The target is a THAP-type domain-containing protein from the aphid Macrosiphum euphorbiae; THAP domains are typically small, zinc-binding folds that recognize DNA.

Target: MPSNNCAVIGCDTKYTDKHIIRHRFPKDEETCGVWVQKSGNNNLLNKSPLQIFNYYIICEKHFDASCSTPGFKKLIRGSIPTLNLPGYSSGYSLAKKKKSN

The starting design was an antibody Fv, a heavy and a light variable domain that would meet a target mainly through their CDR loops.

Starting design, heavy then light: VH: QVQLVQSGAEVKKPGSSVKVSCKASGGSISRFYTSWVRQAPGQGLEWMGGIFPRFDFLNYAQKFQGRVTITADESTSTAYMELSSLRSEDTAVYYCARGPRIRYGILMFDIWGQGTMVTVSS VL: DIQMTQSPSTLSASVGDRVTITCRASQSISNFLAWYQQKPGKAPKLLIYKASTLQSGVPSRFSGSGSGTEFTLTISSLQPDDFATYYCQQLGPTLLTFGGGTKVEIK

The two are predicted to dock like this:
Amino acid sequence: MPSNNCAVIGCDTKYTDKHIIRHRFPKDEETCGVWVQKSGNNNLLNKSPLQIFNYYIICEKHFDASCSTPGFKKLIRGSIPTLNLPGYSSGYSLAKKKKSN
Amino acid sequence: QVQLVQSGAEVKKPGSSVKVSCKASGGSISRFYTSWVRQAPGQGLEWMGGIFPRFDFLNYAQKFQGRVTITADESTSTAYMELSSLRSEDTAVYYCARGPRIRYGILMFDIWGQGTMVTVSS
Amino acid sequence: DIQMTQSPSTLSASVGDRVTITCRASQSISNFLAWYQQKPGKAPKLLIYKASTLQSGVPSRFSGSGSGTEFTLTISSLQPDDFATYYCQQLGPTLLTFGGGTKVEIK
Repeated sequence: MPSNNCAVIGCDTKYTDKHIIRHRFPKDEETCGVWVQKSGNNNLLNKSPLQIFNYYIICEKHFDASCSTPGFKKLIRGSIPTLNLPGYSSGYSLAKKKKSN
Repeated sequence: QVQLVQSGAEVKKPGSSVKVSCKASGGSISRFYTSWVRQAPGQGLEWMGGIFPRFDFLNYAQKFQGRVTITADESTSTAYMELSSLRSEDTAVYYCARGPRIRYGILMFDIWGQGTMVTVSS
Repeated sequence: DIQMTQSPSTLSASVGDRVTITCRASQSISNFLAWYQQKPGKAPKLLIYKASTLQSGVPSRFSGSGSGTEFTLTISSLQPDDFATYYCQQLGPTLLTFGGGTKVEIK
């Protein structure tokens, strides 16, 4: 069973925060790898997507609202974390508009 | 094997911007992380940022945050790096580089462009 | 931020010598380190990734070792083609920081 602690380095979400939506890492190697990079978490490097899926989560505060359908707890397929991340800019929303064509 | 072909050398004045292109010949850029690395004359390598177009994944090194813009045009298989508010210390060779498809969160650069010299002088 | 420190900055050696270059990280990076070779006027070339995995097409005289904070690149018998500058790079998810480089010169 995955940890309820958020995998993003510097995140203060704890397993005791029961009302925070938590997302498992995707099983796809490329998307999982992107989440690992955005998390800044060296402990996740060189782990398989299945290993990460089974034991780690990223909490909802790291995803733009456009990544979720209103009223639902699920991410749109292919979503990546873009908010409140170690040392990164928020370029996700603009680039996604360009790619949807 | 894919080649990264960059645009030609540029001479710029301080305060202006430069936009360097990096075309992937013989392949797509969509599923690869493409980075920009610069090297001032006689100096080491400095990572600036990168883009993973399929996922709209952008990273910028903190030093360049606010001055660098990295984009990609998947229809032409071309990545771009634009550096604004140029100064003389931005004089460098600018490389694009990419790795294999990302696996297990590991990024490395096994294919490099030929480099683009950008000279900033008044 | 993780700083990567290479030593020595310059190394003089003869063909046939065993050459060892050191890279040190300011924090543990496990085995997530790459080594690159660069010749004047050319782009860098990947030699080794994940500290010890040899890139395809790289001669077996190159090897890498280390984990945590201390890493080495070894050239078992230096060849004329090996006079170049060598860079380490961390492969971690935070920043892709390069070391300052080690120039290997003919003695």

Residues are numbered straight along each chain as shown, not by an antibody scheme. The model could not settle how this starting design sat on the target, so its contacts were unknown. Every pose and outcome described here was computed; none has been checked in the laboratory. Each candidate carried one or more edits to the best design so far, called the baseline.

The first candidate combined heavy Phe57 to Ile and heavy Leu58 to Ile, both in the second heavy CDR loop, with light Thr94 to Leu in the third light loop. The model expected it to associate with the target more readily than the baseline, and it became the new baseline. A readable pose now appeared. Heavy Ile57 lay against target Val34, Lys38 and Ile80, while heavy Ile58 met target Gly91, including a backbone-to-backbone hydrogen bond. Light Leu94 rested on target Gly40, Pro86 and Gly87, and its backbone bonded to target Tyr88. Leu is greasier than Thr, which may have suited this patch, but the three edits were not separated.

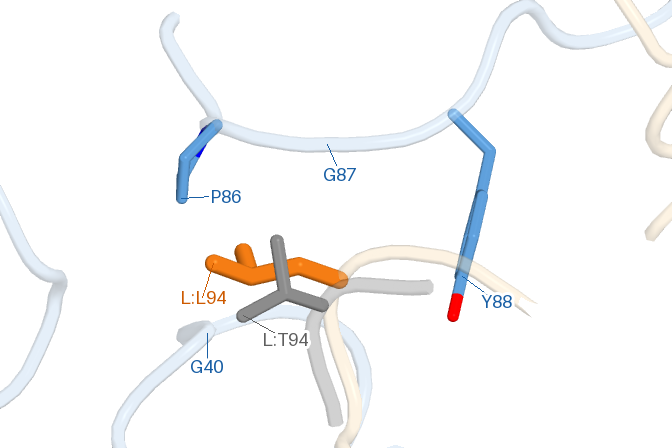
Close-up of light Thr94 to Leu, with the old side chain gray, the new one orange, and target Gly40, Pro86, Gly87 and Tyr88 blue. Dashes in these pictures mark polar contacts in a single prediction; the description keeps to bonds found in a majority of the models.

The next candidate changed three neighbors in the third heavy loop: heavy Ile102 to Leu, heavy Arg103 to Ala and heavy Tyr104 to Pro. Per the model, this set probably impaired recognition of the target, so the baseline stood. There, Ile102 had touched target Glu30 and Gly33, Arg103 had formed a salt bridge with target Glu29, and Tyr104 had covered target Asn46, Lys47 and Ser48. The new contacts could not be read. Ala cannot replace the charge of Arg103, a likely part of the cost.

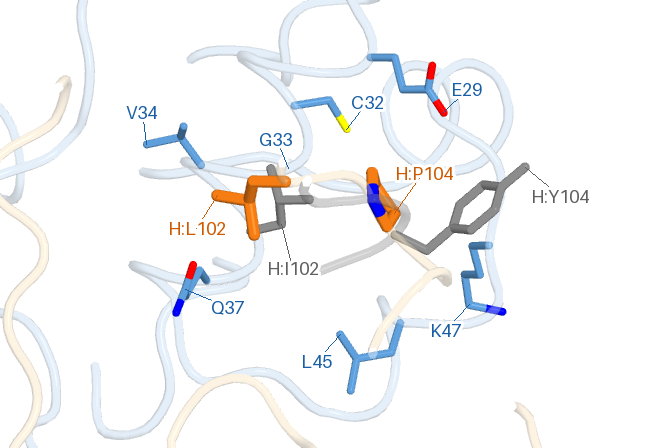
Close-up of heavy Tyr104 to Pro and heavy Ile102 to Leu near target Glu29, Cys32, Gly33, Val34, Gln37, Leu45 and Lys47.

Another candidate joined heavy Thr34 to Val in the first heavy loop, heavy Phe55 to Tyr in the second, and light Pro93 to Ser in the third light loop. Given these edits, the model expected binding to be greatly diminished, and the baseline was kept. Thr34 had made no steady contact. Phe55 had sat against target Glu30, Thr31, Val34 and Ile80; Pro93 had touched target Gln37, Gly40 and Leu45, with a backbone hydrogen bond to target Tyr88. Tyr adds a polar hydroxyl to Phe, which may have lacked a good partner here, though the blame cannot be divided.

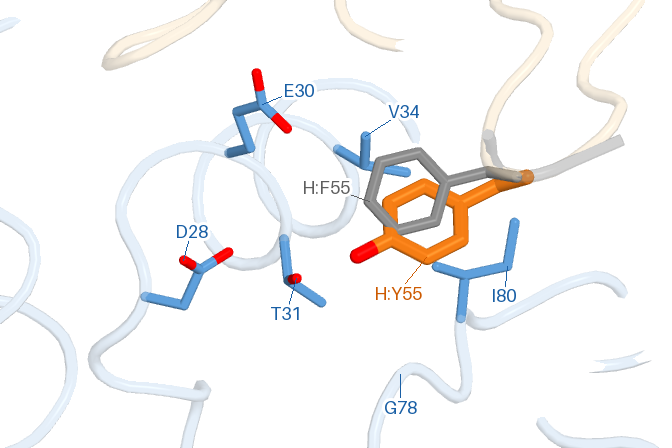
Close-up of heavy Phe55 to Tyr, laid onto the earlier pose, near target Asp28, Glu30, Thr31, Val34, Gly78 and Ile80.

Next came heavy Asn59 to Phe, heavy Arg103 to Asn, heavy Tyr104 to Asn and, in the first light loop, light Ile29 to Val. The predicted affinity was flagged well down, leaving the baseline unchanged. Asn59 had rested on target Tyr88, Arg103 had paired with target Glu29, and Tyr104 had covered target Asn46, Lys47 and Ser48; Ile29 had only grazed target Asn42. Asn is neutral and smaller than either Arg or Tyr, so lost charge and bulk in the third heavy loop probably mattered.

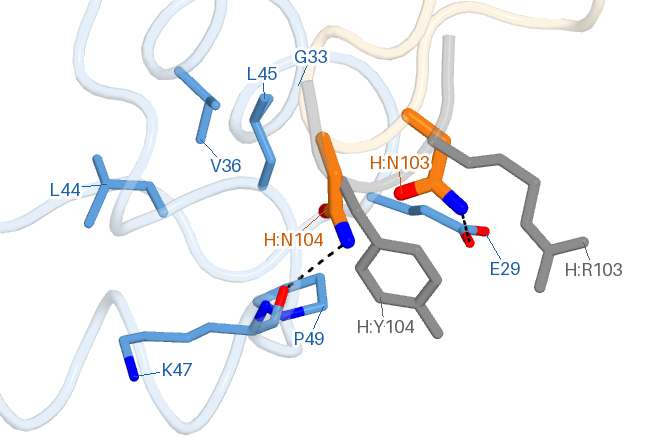
Close-up of heavy Tyr104 to Asn and heavy Arg103 to Asn near target Glu29, Gly33, Val36, Leu44, Leu45, Lys47 and Pro49.

A further candidate paired heavy Phe55 to Tyr and heavy Ile102 to Leu with light Phe32 to Leu in the first light loop. It was annotated as probably a worse binder, and the baseline held its place. Phe55 and Ile102 had both leaned on target Glu30, with Val34 and Gly33 among their other neighbors, while light Phe32 had lain against target Leu45 and Asn46. Losing the aromatic ring at light position 32 may have thinned that contact, but nothing here isolates it.

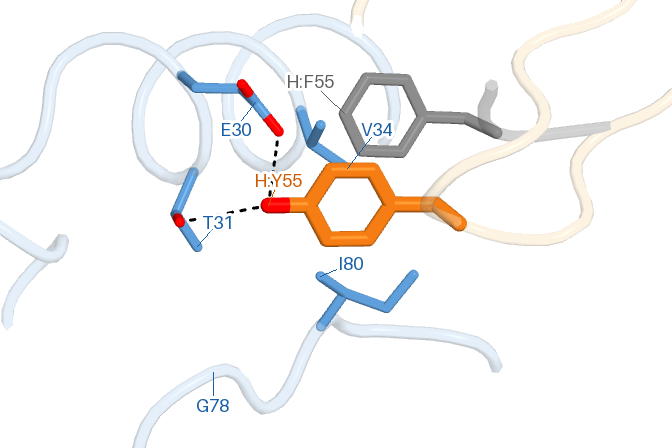
Close-up of heavy Phe55 to Tyr near target Glu30, Thr31, Val34, Gly78 and Ile80.

Then heavy Ile58 to Leu, heavy Arg101 to Glu and light Ser28 to Thr were tried together. Predicted binding worsened sharply, and the edits were dropped. Ile58 had met target Gly91, partly through backbone hydrogen bonding, and Ser28 had only brushed target Asn42. Arg101, in the third heavy loop, had formed a salt bridge with target Glu30. Glu puts a negative charge where a positive one had faced an acid, so repulsion is a plausible contributor.

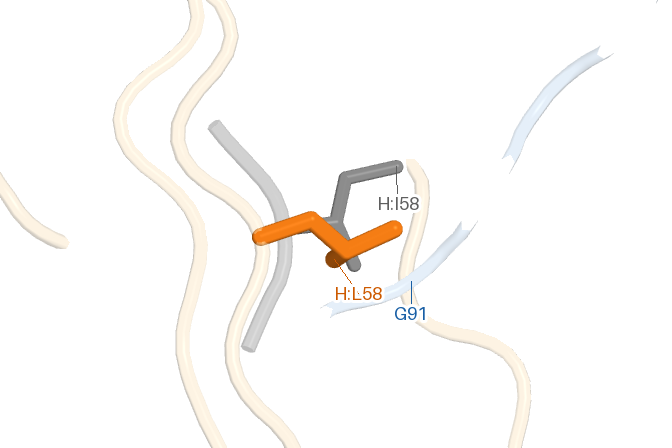
Close-up of heavy Ile58 to Leu, laid onto the earlier pose, near target Gly91.

The following candidate held heavy Arg31 to Leu in the first heavy loop, plus light Gly92 to Ser and light Leu94 to Ala. The model expected it to associate with the target far less readily than the baseline, which remained in use. Arg31 had both touched and salt-bridged target Glu30. Leu94 had rested on target Gly40, Pro86 and Gly87, with its backbone bonded to Tyr88; Gly92 had made only light contact. Leu cannot offer Arg's charge, and Ala is smaller than Leu, so either change could have hurt.

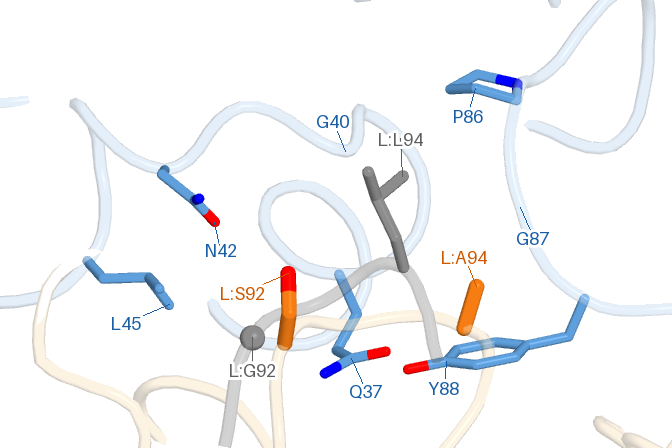
Close-up of light Leu94 to Ala and light Gly92 to Ser, laid onto the earlier pose, near target Gln37, Gly40, Asn42, Leu45, Pro86, Gly87 and Tyr88.

One candidate carried a single edit, heavy Arg101 to Pro. Per the model, it probably impaired recognition of the target severely, and the baseline stayed. With nothing else changed, the predicted loss belongs to this position. Arg101 had bridged to target Glu30; Pro has no charge with which to do so, the likeliest reason for the drop.

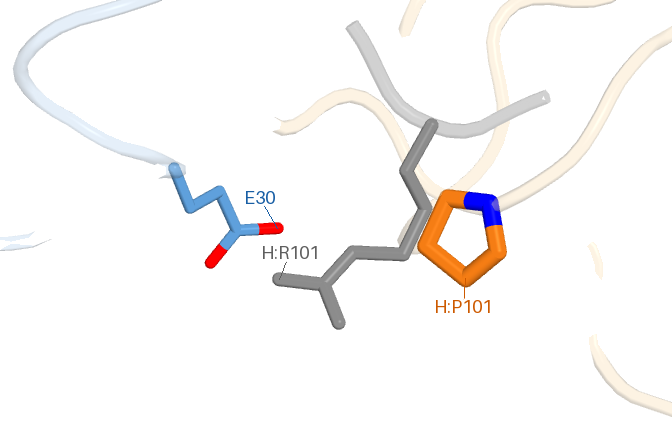
Close-up of heavy Arg101 to Pro near target Glu30.

A broader set followed: heavy Arg54 to Tyr, heavy Arg101 to His, heavy Tyr104 to Phe and light Leu95 to Glu. Given these edits, the model expected much weaker binding, and none was carried forward. Arg54, in the second heavy loop, had bridged target Asp28 and Glu30, and Arg101 had also paired with Glu30. Tyr104 had covered target Asn46, Lys47 and Ser48, while light Leu95 had only skimmed Tyr88. Weakening two positive contacts to an acidic patch probably contributed.

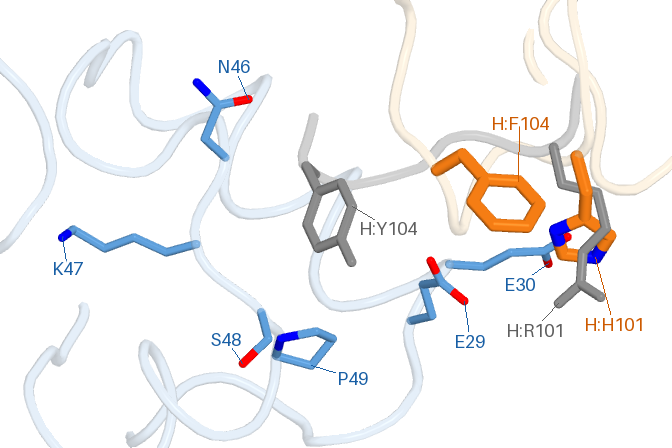
Close-up of heavy Tyr104 to Phe and heavy Arg101 to His, laid onto the earlier pose, near target Glu29, Glu30, Asn46, Lys47, Ser48 and Pro49.

Another four-part candidate had heavy Arg31 to Gln, heavy Asn59 to Gly, heavy Tyr104 to Glu and light Leu94 to Gly. The predicted affinity flag pointed steeply down, so the baseline persisted. Arg31 had paired with target Glu30, Asn59 had touched Tyr88, Tyr104 had covered Asn46 to Ser48, and Leu94 had rested on Gly40, Pro86 and Gly87. Gly offers no side chain to replace Leu94's greasy contact, one likely loss among several.

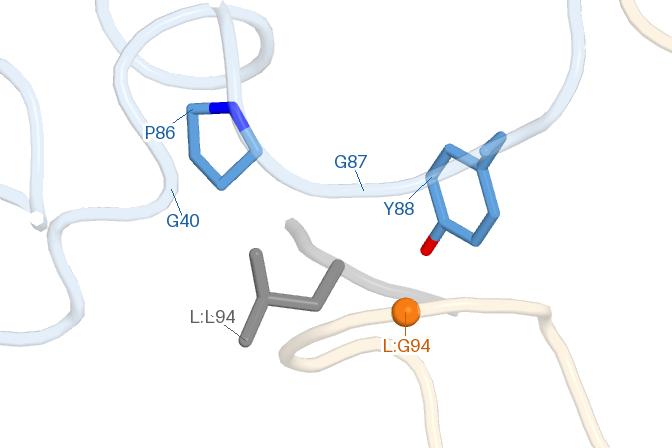
Close-up of light Leu94 to Gly, laid onto the earlier pose, near target Gly40, Pro86, Gly87 and Tyr88.

Light Pro93 to Glu was then tested alone. The annotation read as probably a much worse binder, and the edit was not kept. Pro93 had lain against target Gln37, Gly40 and Leu45, its backbone bonded to Tyr88. Glu is larger and charged, so it was probably a poor fit beside greasy Leu45.

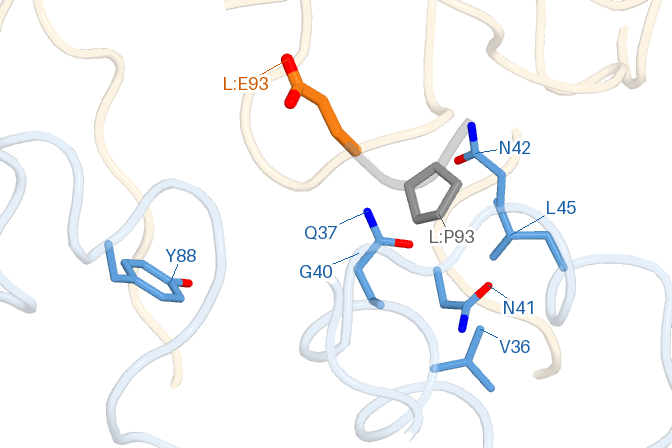
Close-up of light Pro93 to Glu near target Val36, Gln37, Gly40, Asn41, Asn42, Leu45 and Tyr88.

Another lone edit was light Phe32 to Pro. Predicted binding improved, and this candidate became the new baseline. Phe32 had lain against target Leu45 and Asn46; Pro32 only grazed Leu45. The pose also shifted: light Leu94 gained target Gln37, while heavy Ile57 lost Val34, heavy Asn59 lost Tyr88 and heavy Leu107 lost Gln37. More contacts went than came, so they do not explain the gain.

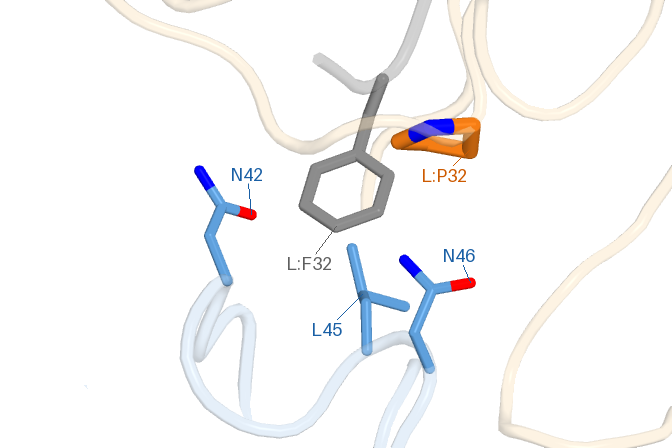
Close-up of light Phe32 to Pro near target Asn42, Leu45 and Asn46.

On this new baseline, heavy Phe55 to Tyr was tried by itself. The model expected the variant to associate with the target far less readily than the baseline, which was retained. Phe55 still rested on target Glu30, Thr31, Val34 and Ile80. The only chemical difference is one hydroxyl, which perhaps found no good partner in that arrangement.

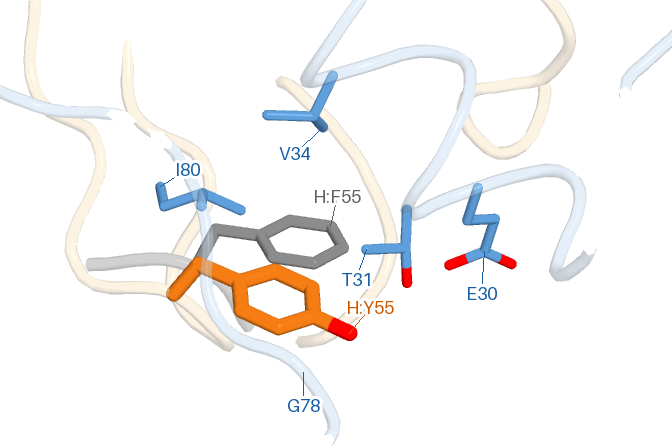
Close-up of heavy Phe55 to Tyr alone, laid onto the earlier pose, near target Glu30, Thr31, Val34, Gly78 and Ile80.

A three-edit candidate changed heavy Phe52 to Ile, heavy Asn59 to Ser and light Leu91 to Tyr. Per the model, it probably impaired recognition of the target badly, and the baseline stood. Phe52, in the second heavy loop, had lain against target Val34. Asn59 no longer had a steady contact, and Leu91 had only skimmed Gln37. Trading an aromatic ring for smaller Ile may have cost contact with Val34, but the edits were not tested apart.

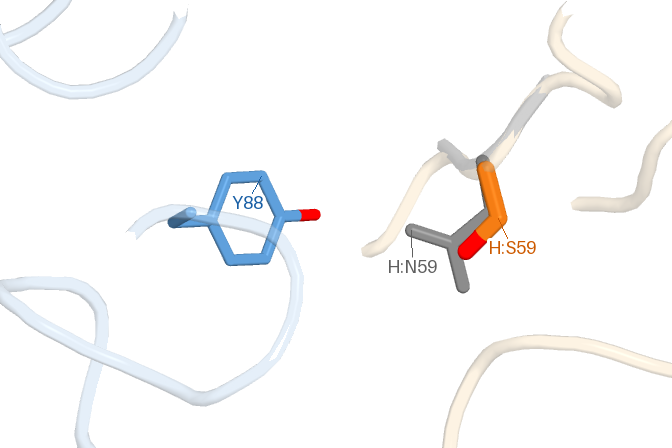
Close-up of heavy Asn59 to Ser, laid onto the earlier pose, near target Tyr88.

Next, heavy Phe55 to Tyr and heavy Ile102 to Leu were combined with light Leu91 to Tyr. Given these edits, the model expected binding to be heavily diminished, and the baseline was unchanged. Phe55 and Ile102 had both touched target Glu30, alongside Val34 and Gly33 respectively, while Leu91 had made slight contact with Gln37. Tyr55 had already fared badly alone on this baseline, so it probably accounts for at least part of the loss.

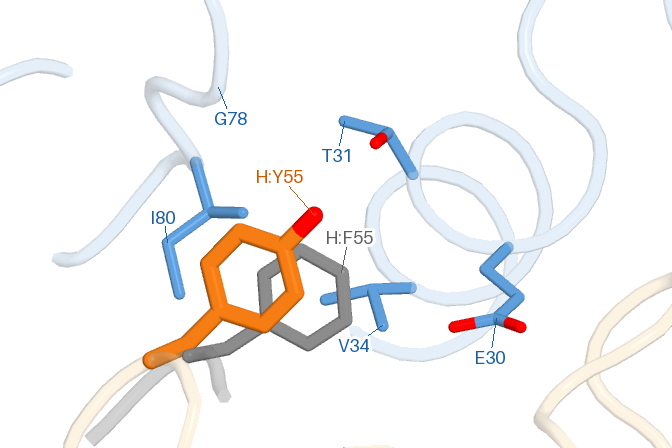
Close-up of heavy Phe55 to Tyr from the set with light Leu91 to Tyr, laid onto the earlier pose, near target Glu30, Thr31, Val34, Gly78 and Ile80.

The following candidate held heavy Arg31 to Lys, heavy Arg101 to Ser and heavy Gly105 to Ala. The predicted affinity was flagged far down, and the edits were discarded. Both arginines had bridged target Glu30, and the backbone of Gly105 had bonded to Gln37. Lys preserves a positive charge but Ser does not, so the lost charge at position 101 is the more obvious suspect.

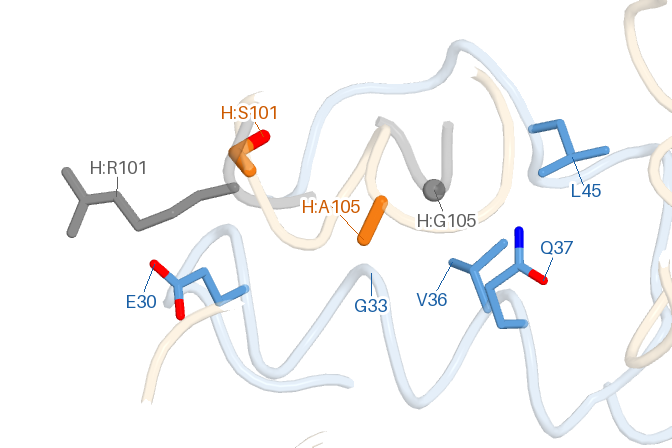
Close-up of heavy Gly105 to Ala and heavy Arg101 to Ser, laid onto the earlier pose, near target Glu30, Gly33, Val36, Gln37 and Leu45.

Four heavy edits came next: Ile57 to Tyr, Arg101 to Val, Arg103 to Lys and Ile106 to Met. The annotation was probably a worse binder, and the baseline stayed. This time the new pose could be read. Tyr57 reached target Val34 and Lys38 instead of Ile80. Val101 still touched Glu30 but lost the salt bridge, Lys103 lost its hold on Glu29, and Met106 met Leu45 only lightly. Elsewhere contacts were both gained and lost, including Arg54's bridge to Asp28. Fewer charge pairs with the acidic patch probably weighed against the set.

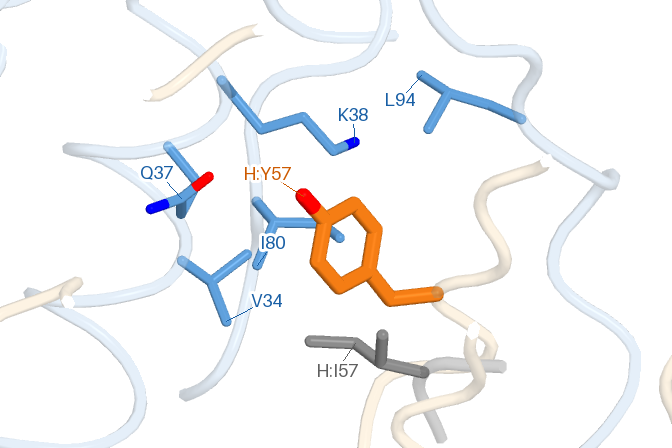
Close-up of heavy Ile57 to Tyr near target Val34, Gln37, Lys38, Ile80 and Leu94.

Another candidate united heavy Phe55 to Tyr, heavy Tyr104 to Pro, light Pro32 to Leu and light Pro93 to Ser. Predicted binding improved greatly, and the candidate became the new baseline. Tyr55 now formed a hydrogen bond with target Glu30, touched Val34, and bonded to Lys38 through its backbone. Tyr104 had covered Asn46 to Pro49; Pro104 instead met Gly33, Val36, Pro49 and Ile52, with a backbone bond to Gln37. Light Leu32 rested on Leu45 and Asn46, and Ser93 hydrogen-bonded with Asn42. The pose shifted, and heavy Arg54 lost its bridges to Asp28 and Glu30. A partner for Tyr55's hydroxyl may help explain why it was tolerated here, but the four edits cannot be credited separately.

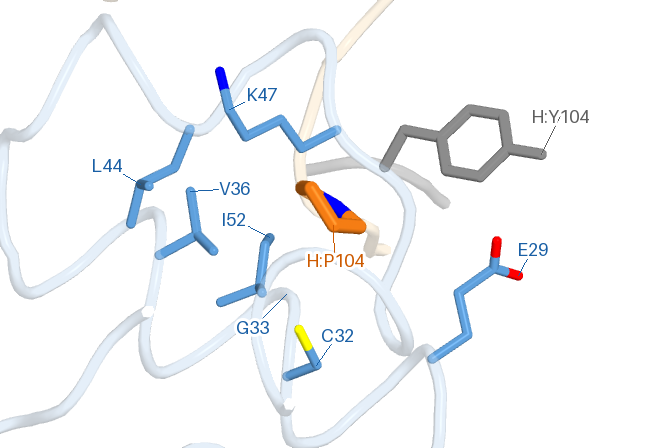
Close-up of heavy Tyr104 to Pro near target Glu29, Cys32, Gly33, Val36, Leu44, Lys47 and Ile52.

That candidate was the best overall, predicted to bind far better than the starting design, and its modelled interface was confident.

Best design, heavy then light: VH: QVQLVQSGAEVKKPGSSVKVSCKASGGSISRFYTSWVRQAPGQGLEWMGGIFPRYDIINYAQKFQGRVTITADESTSTAYMELSSLRSEDTAVYYCARGPRIRPGILMFDIWGQGTMVTVSS VL: DIQMTQSPSTLSASVGDRVTITCRASQSISNLLAWYQQKPGKAPKLLIYKASTLQSGVPSRFSGSGSGTEFTLTISSLQPDDFATYYCQQLGSLLLTFGGGTKVEIK

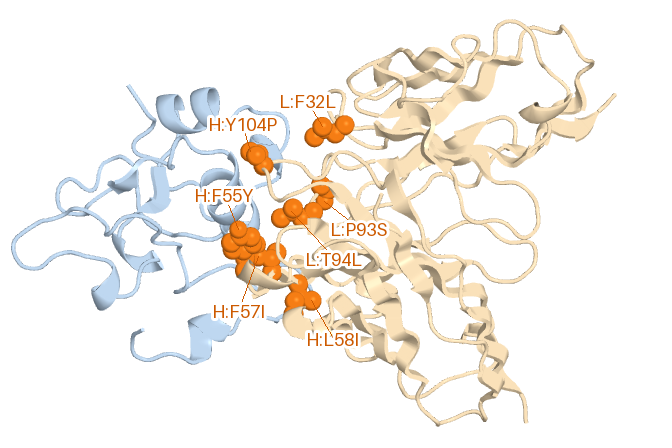
The whole complex, with the target pale blue, the binder pale orange, and the side chains that differ from the starting design as orange spheres.

For this target, the predictions favor a heavy chain that brings positive charge to acidic Glu29 and Glu30. Heavy Arg31, Arg101 and Arg103 did this in the best design. The case is firmest at 101, where Pro alone was predicted to be very costly and every group that removed Arg also fared worse. At 31 and 103 the losses always came in groups. Arg54's bridges seem dispensable, since the best design lacked them.

Beside that acidic patch, the target offers a greasier surface around Gly33, Val34, Val36, Pro49 and Ile52. Heavy Ile57, Ile102 and Pro104 fit it in the best pose. Pro104 also appeared in a losing group, so its value probably depends on its surroundings. So does that of heavy Tyr55, which was poor alone but present in the best design, where it had a hydrogen-bonding partner in Glu30.

The light chain covers Gly40, Asn42, Leu45 and Asn46. Greasy Leu94 suits this area, and its replacements by Ala and Gly appeared only in losing groups. Position 32 is more forgiving: Pro helped alone, and Leu featured in both a losing group and the best design. Small polar residues can serve nearby, with Ser30 and Ser93 hydrogen-bonding to Asn46 and Asn42, although Ser93 also appeared in a losing group. The clearest things to avoid are Glu at light 93 and the loss of Arg at heavy 101. More broadly, the predictions favor judging an edit together with its neighbors, because a shifted pose can change what a side chain is worth.